# Fitting a nanobody to a mixed surface on a Cse2 protein

A surface that sets leucines and a valine among charged side chains poses a chemical problem: a binder must cover the nonpolar parts without leaving buried charges unpaired. This site, on a Cse2-family CRISPR-associated protein from Halomonas, combined such helices with a loop offering backbone hydrogen bonds. All structures and binding outcomes here were computed, and none was tested by experiment.

Target sequence: MSEKPEADSSQERLIVGEQELKSLAALSLDEAVAVRRWWQRLALSPVELKQLTPQPGLPRGVRAALRRCDALDAVLLTQAFRELWHTLPSTTVESSFVDARLEQWSCIALVLAELRAETPGKALAARLGQQASTGKPIMSELRFQQILTCRTPEELVQRLRRALALAGRSEMSAVRLADVIALWWREHRGSLSARPTHRFGFILANDYFGAAAGYRHDDT

Starting nanobody: QVQLVESGGGSVQPGESLRLSCQASGRLSDIDEVAWYRQAPGKQRELVARITDEDRSFYGDSAWGRFTISRDNTRNTVYLQMTSLNVEDTAVYYCNGVTLDDEDLYELLRYWGRGTQVTVSS

A model of the two together, with the target as the first chain:
Amino acid sequence: MSEKPEADSSQERLIVGEQELKSLAALSLDEAVAVRRWWQRLALSPVELKQLTPQPGLPRGVRAALRRCDALDAVLLTQAFRELWHTLPSTTVESSFVDARLEQWSCIALVLAELRAETPGKALAARLGQQASTGKPIMSELRFQQILTCRTPEELVQRLRRALALAGRSEMSAVRLADVIALWWREHRGSLSARPTHRFGFILANDYFGAAAGYRHDDT
Amino acid sequence: QVQLVESGGGSVQPGESLRLSCQASGRLSDIDEVAWYRQAPGKQRELVARITDEDRSFYGDSAWGRFTISRDNTRNTVYLQMTSLNVEDTAVYYCNGVTLDDEDLYELLRYWGRGTQVTVSS
Repeated sequence: MSEKPEADSSQERLIVGEQELKSLAALSLDEAVAVRRWWQRLALSPVELKQLTPQPGLPRGVRAALRRCDALDAVLLTQAFRELWHTLPSTTVESSFVDARLEQWSCIALVLAELRAETPGKALAARLGQQASTGKPIMSELRFQQILTCRTPEELVQRLRRALALAGRSEMSAVRLADVIALWWREHRGSLSARPTHRFGFILANDYFGAAAGYRHDDT
Repeated sequence: QVQLVESGGGSVQPGESLRLSCQASGRLSDIDEVAWYRQAPGKQRELVARITDEDRSFYGDSAWGRFTISRDNTRNTVYLQMTSLNVEDTAVYYCNGVTLDDEDLYELLRYWGRGTQVTVSS
């Protein structure tokens, strides 16, 4: 009789929401689902996870071990990464380009380990451009521009982990975060979209400055 | 239940072009992603091209610059236009569709065609 409306809870439990689906720039839908399932098992408490899926969480300490990695090679040796790799679709893990996929997904795993709570649909760069209580964006424009100019995976990991720390390791989508990292890797390997609006730099800048402009737009 | 049927495969000479079609039995607009994969003898299945219902296209390394994926929702068909074919493009080409499951919000529905053979030989 006093059952809560399950339909509203089910909509919030969509493994990939409409906004995330429409924004995918690099990940396949299969990969997006896999990385979210893995992140939920990695980061959510048992109570939180049980509200979303019958799958059990990863053992305690697994996230901490992943976060302690100082290099991508170390990530490959973690239980967290083995679980991610086994969750990814066969079209990803059985590719003839498997070495490049291992590097990309190690980078994604290491960065996503910093995220403690997510807001589905919300982009990292939009979160970074939001006005903090100080009246300034959560991440300064100068620091944000350093993300756009990363030349190595190590620089990307370092700058994204700092960005996550500044953002409180929350209030962004795990899927969208993984997606922009995957997009960076595609461009790093030389696969640049012919459409400028589909490129890493444009997508992040559009989200960041769109959020900053939103705070100022109301003055007009 | 959606079925995907590939057509347009065949034998061609190096340098020639070929257009593959993947026709959906239901509404193509209800499928979130459609992709072409290929598998050559002795090799793993690899992505050739992928297109979303927002017309965002992605290409595998071997297809970049030579192949074009497109969709036509009125014909419920996704096309793969292949140009400058070479012998390394010889493979079975599979159409793949993926969508969110409206009845189980935590799952995906996946559809694979039976494949169509493309042979490039001199």

Residues are numbered sequentially along each chain, not by an antibody scheme. Each mutant was built from and compared with the reference, the best design up to that point.

## D53S

Predicted binding was essentially unchanged by D53S in CDR2, and the reference stayed. Neither aspartate nor serine made lasting contact with the target, so the charge probably mattered little.

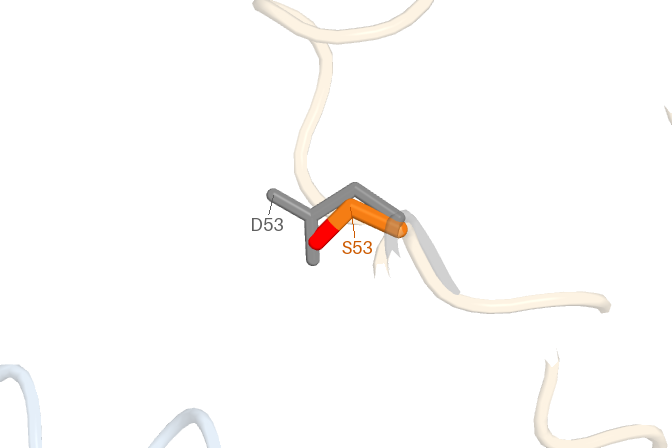
D53S is shown with the old side chain gray and the new one orange; target residues, blue in these close-ups, are too distant to appear. These views use one predicted model apiece and draw its polar contacts as dashes; the text counts only contacts that most of the models share.

## L105E

L105E in CDR3 caused a large predicted loss and was discarded. The leucine had rested against target S10 and L14, with its backbone hydrogen-bonded to target I15. The mutant could not be placed reliably, perhaps because a carboxylate is costly to bury against leucine.

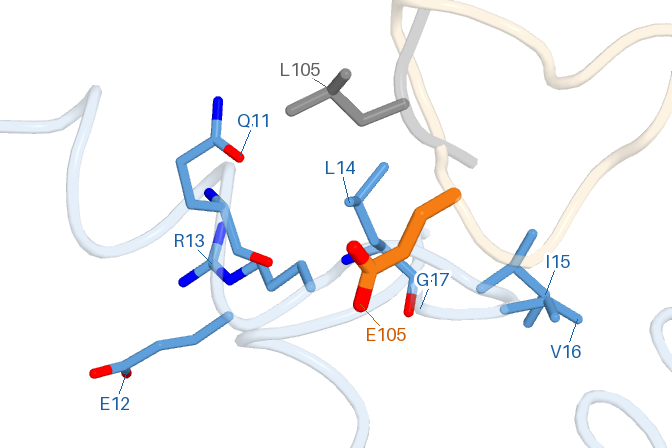
L105E is overlaid on the reference pose beside target Q11 through G17.

## L108R

With L108R, also in CDR3, predicted binding was far weaker. The leucine had covered target L29, D30 and V33. Arginine might have paired with D30, but no dependable pose emerged, suggesting that the nonpolar fit mattered more. The replacement was dropped.

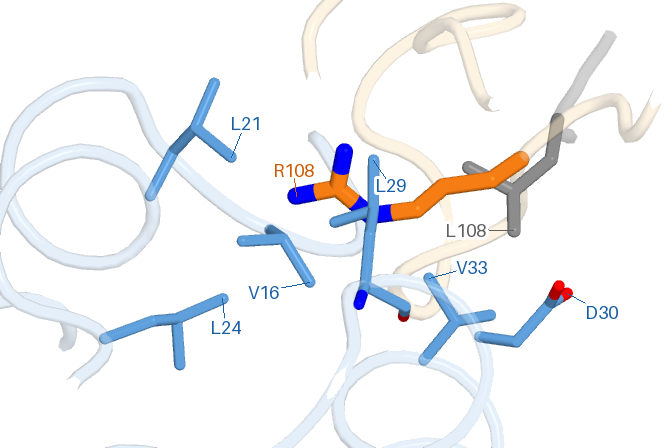
L108R is overlaid on the reference pose near target L21, L24, L29, D30 and V33.

## T52N + R56F

The CDR2 pair T52N + R56F gave a predicted gain and became the reference. Threonine had lacked a steady partner, whereas asparagine hydrogen-bonded to the backbone of target L24. Arginine had touched target H198, and phenylalanine reached A25 and I203 as well, a largely nonpolar setting suited to a ring.

The pose also shifted: binder D32 left target L21 for a salt bridge with K22, and binder Q44 lost target E94. Neither replacement could be credited separately.

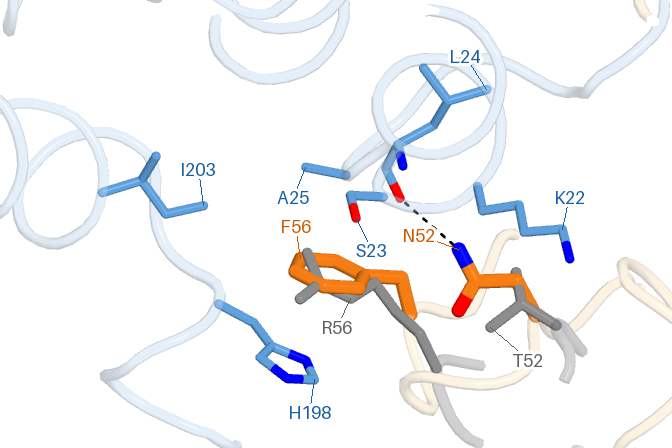
T52N and R56F are shown with target K22 through A25, H198 and I203.

## D32E + L105T

D32E + L105T was computed to be highly unfavorable and was set aside. CDR1 residue D32 had paired with target K22, while binder L105 lay against target L14 and E18. Glutamate lengthened the acid and threonine offered less nonpolar surface, but the pose was too uncertain to assign blame.

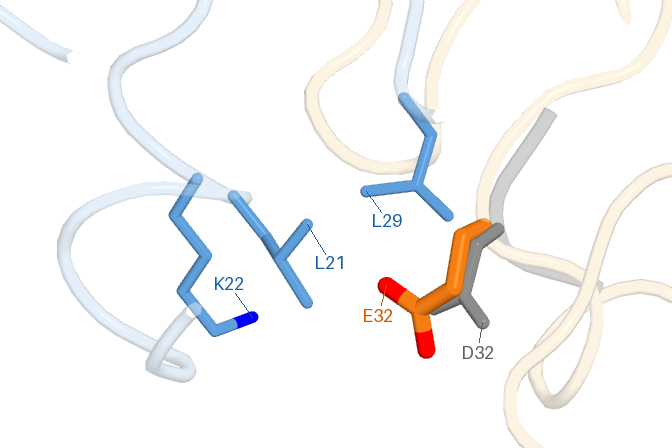
D32E is shown with target L21, K22 and L29.

## Y106K

Y106K in CDR3 was predicted to be tolerated, without displacing the reference. The tyrosine had leaned on target R36, while lysine found no lasting partner. A new salt bridge between framework D61 and target R101 may have compensated, or the ring may have contributed little.

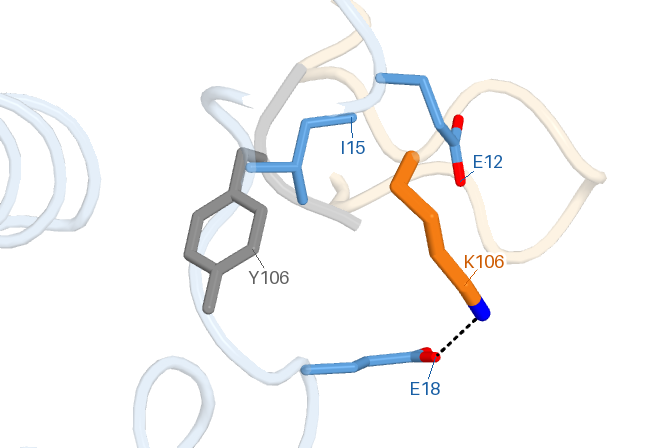
Y106K is shown in the mutant's pose with target E12, I15 and E18.

## L100I

Predicted binding was improved by L100I in CDR3, which was carried forward. Leucine had touched target E18, L21 and K22, whereas isoleucine sat against L21 and L29. Branching closer to the backbone apparently suited these two target leucines. Binder E33 also regained nonpolar contact with target L29, although a few contacts elsewhere lapsed.

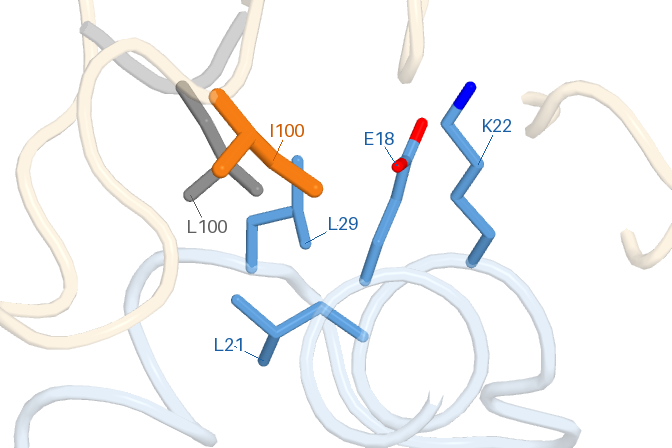
L100I is shown with target E18, L21, K22 and L29.

## D32L + R110K

A large predicted loss followed D32L + R110K, and the reference was retained. Binder D32 had formed a salt bridge with target K22, and CDR3 residue R110 another with target D30. Leucine could not make the former, and lysine kept the charge for the latter but changed its geometry. Without a trustworthy pose, the cause remained open.

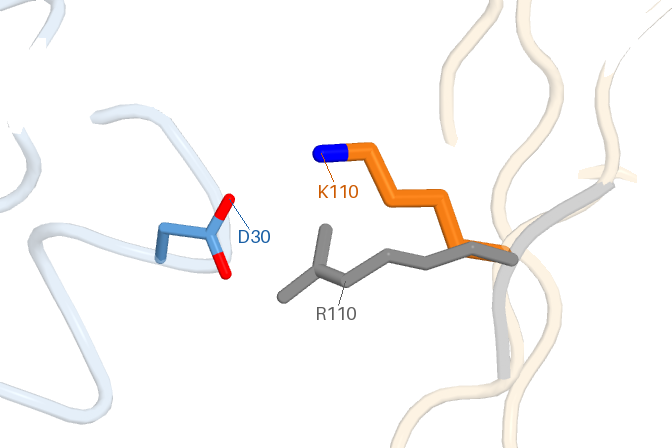
R110K is overlaid on the reference pose beside target D30.

## N52P + R110K

N52P + R110K was predicted to be severely damaging and was not kept. Proline removed the amide that had bonded to the backbone of target L24, and it may have distorted CDR2. Lysine again replaced the arginine facing target D30. No reliable pose was found, and R110K, though common to this mutant and the previous one, was not isolated by either.

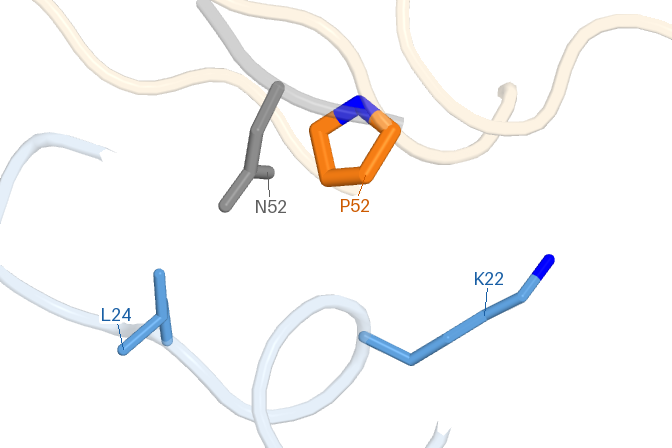
N52P is shown with target K22 and L24.

## I100L + L108M

For I100L + L108M, predicted binding was much weaker, so the reference stood. Binder I100 had contacted target L21 and L29, and binder L108 had covered target L29, D30 and V33. The mutant had no dependable pose, although the earlier reference with leucine at 100 did. Methionine was therefore the likelier culprit, suggesting that position 108 needed leucine's branched shape as well as its hydrophobicity.

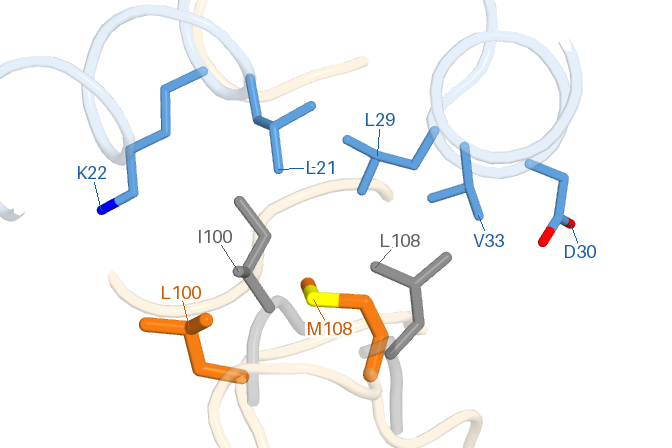
I100L and L108M are overlaid on the reference pose near target L21, K22, L29, D30 and V33.

## F58N

F58N in CDR2 reduced predicted binding and was left behind. Phenylalanine had lain against target R186. Asparagine still touched it and also reached target A26, but binder R50 lost its hydrogen bond to the A26 backbone. The ring may have offered arginine a broader surface while steadying the neighboring contacts.

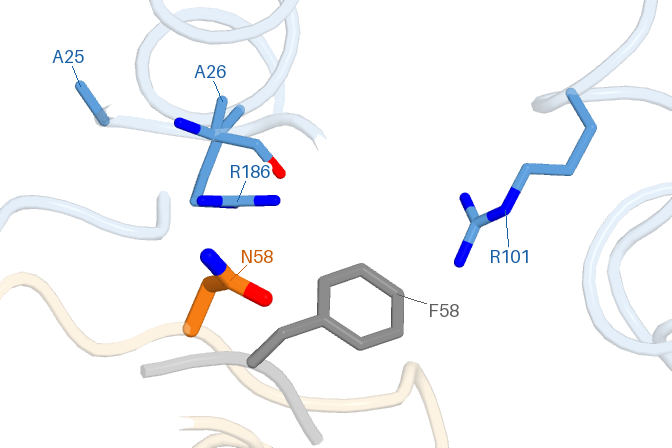
F58N is shown with target A25, A26, R101 and R186.

## E33T + D55Q

E33T + D55Q was computed to be strongly unfavorable and was discarded. CDR1 residue E33 had touched target S28 and L29 and hydrogen-bonded to the L29 backbone, while CDR2 residue D55 had paired with target R195. Threonine's shorter reach or glutamine's lack of charge could each have been responsible; the pose was too doubtful to tell.

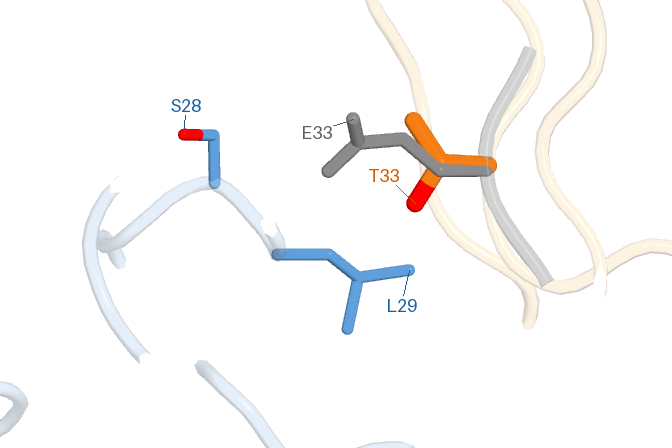
E33T is overlaid on the reference pose beside target S28 and L29.

## D32G + R110H

Predicted binding was stronger with D32G + R110H, which became the reference. Glycine gave up the salt bridge to target K22 and only grazed K22 and L29. Histidine replaced the salt bridge to target D30 with a hydrogen bond. Meanwhile, the backbone of binder S29 bonded to target K22, and binder E54 and F56 met target S23.

Glycine may have let CDR1 settle closer, though the replacements were not tested separately. The original salt bridges were evidently dispensable in this combination.

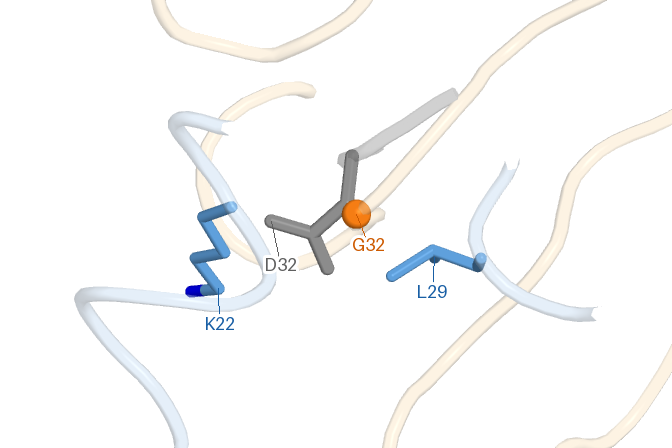
D32G is shown with target K22 and L29.

## Y106D

Y106D left predicted binding about the same and was not adopted. Tyrosine had touched target V33 and R37 and hydrogen-bonded to Q40. Aspartate stayed against V33 and R37 and exchanged that hydrogen bond for a salt bridge with R37, while binder D102 came near the like charge of target E18. These effects may have cancelled.

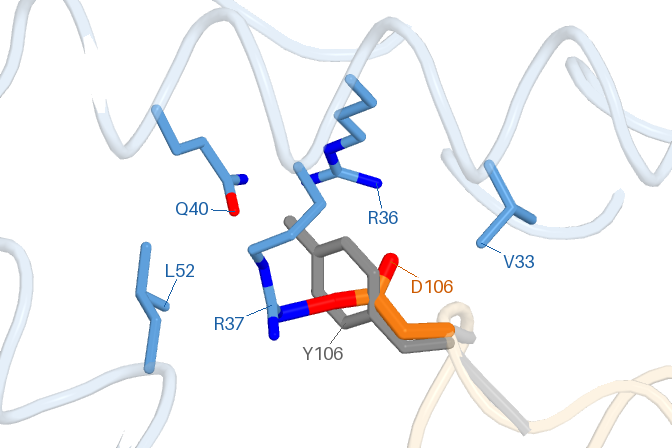
Y106D is shown with target V33, R36, R37, Q40 and L52.

## The resulting design

The best design carried D32G + T52N + R56F + L100I + R110H. Its predicted binding was far stronger than that of the starting nanobody, and its interface was modelled with confidence.

Final nanobody: QVQLVESGGGSVQPGESLRLSCQASGRLSDIGEVAWYRQAPGKQRELVARINDEDFSFYGDSAWGRFTISRDNTRNTVYLQMTSLNVEDTAVYYCNGVTIDDEDLYELLHYWGRGTQVTVSS

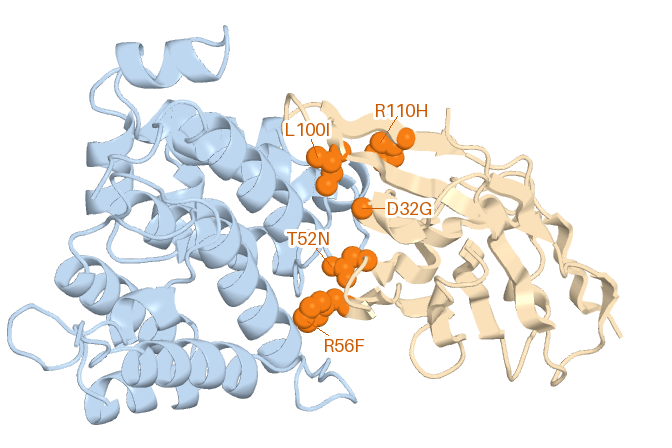
The final complex is shown with the target pale blue, the binder pale orange and the replaced side chains as orange spheres.

## What this target wants from a binder

The predictions favored branched nonpolar side chains over the target's helices: binder I100 against L21 and L29, L108 against L29 and V33, and L105 against L14. Along the target's S23–L29 stretch, they favored a design in which binder E33, R50 and N52 hydrogen-bonded to the backbone. Aromatic binder residues flanked these bonds, F56 against target A25, H198 and I203, and F58 against target R186.

Glycine at binder position 32 and histidine at 110 were favored as a pair, while positions 53 and 106 tolerated the replacements tried. The predictions argued against charge at 105 or 108, methionine at 108 and asparagine at 58. Lysine at 110, proline at 52, glutamate or leucine at 32, threonine at 33 or 105, and glutamine at 55 were also suspect, but only as members of unfavorable pairs.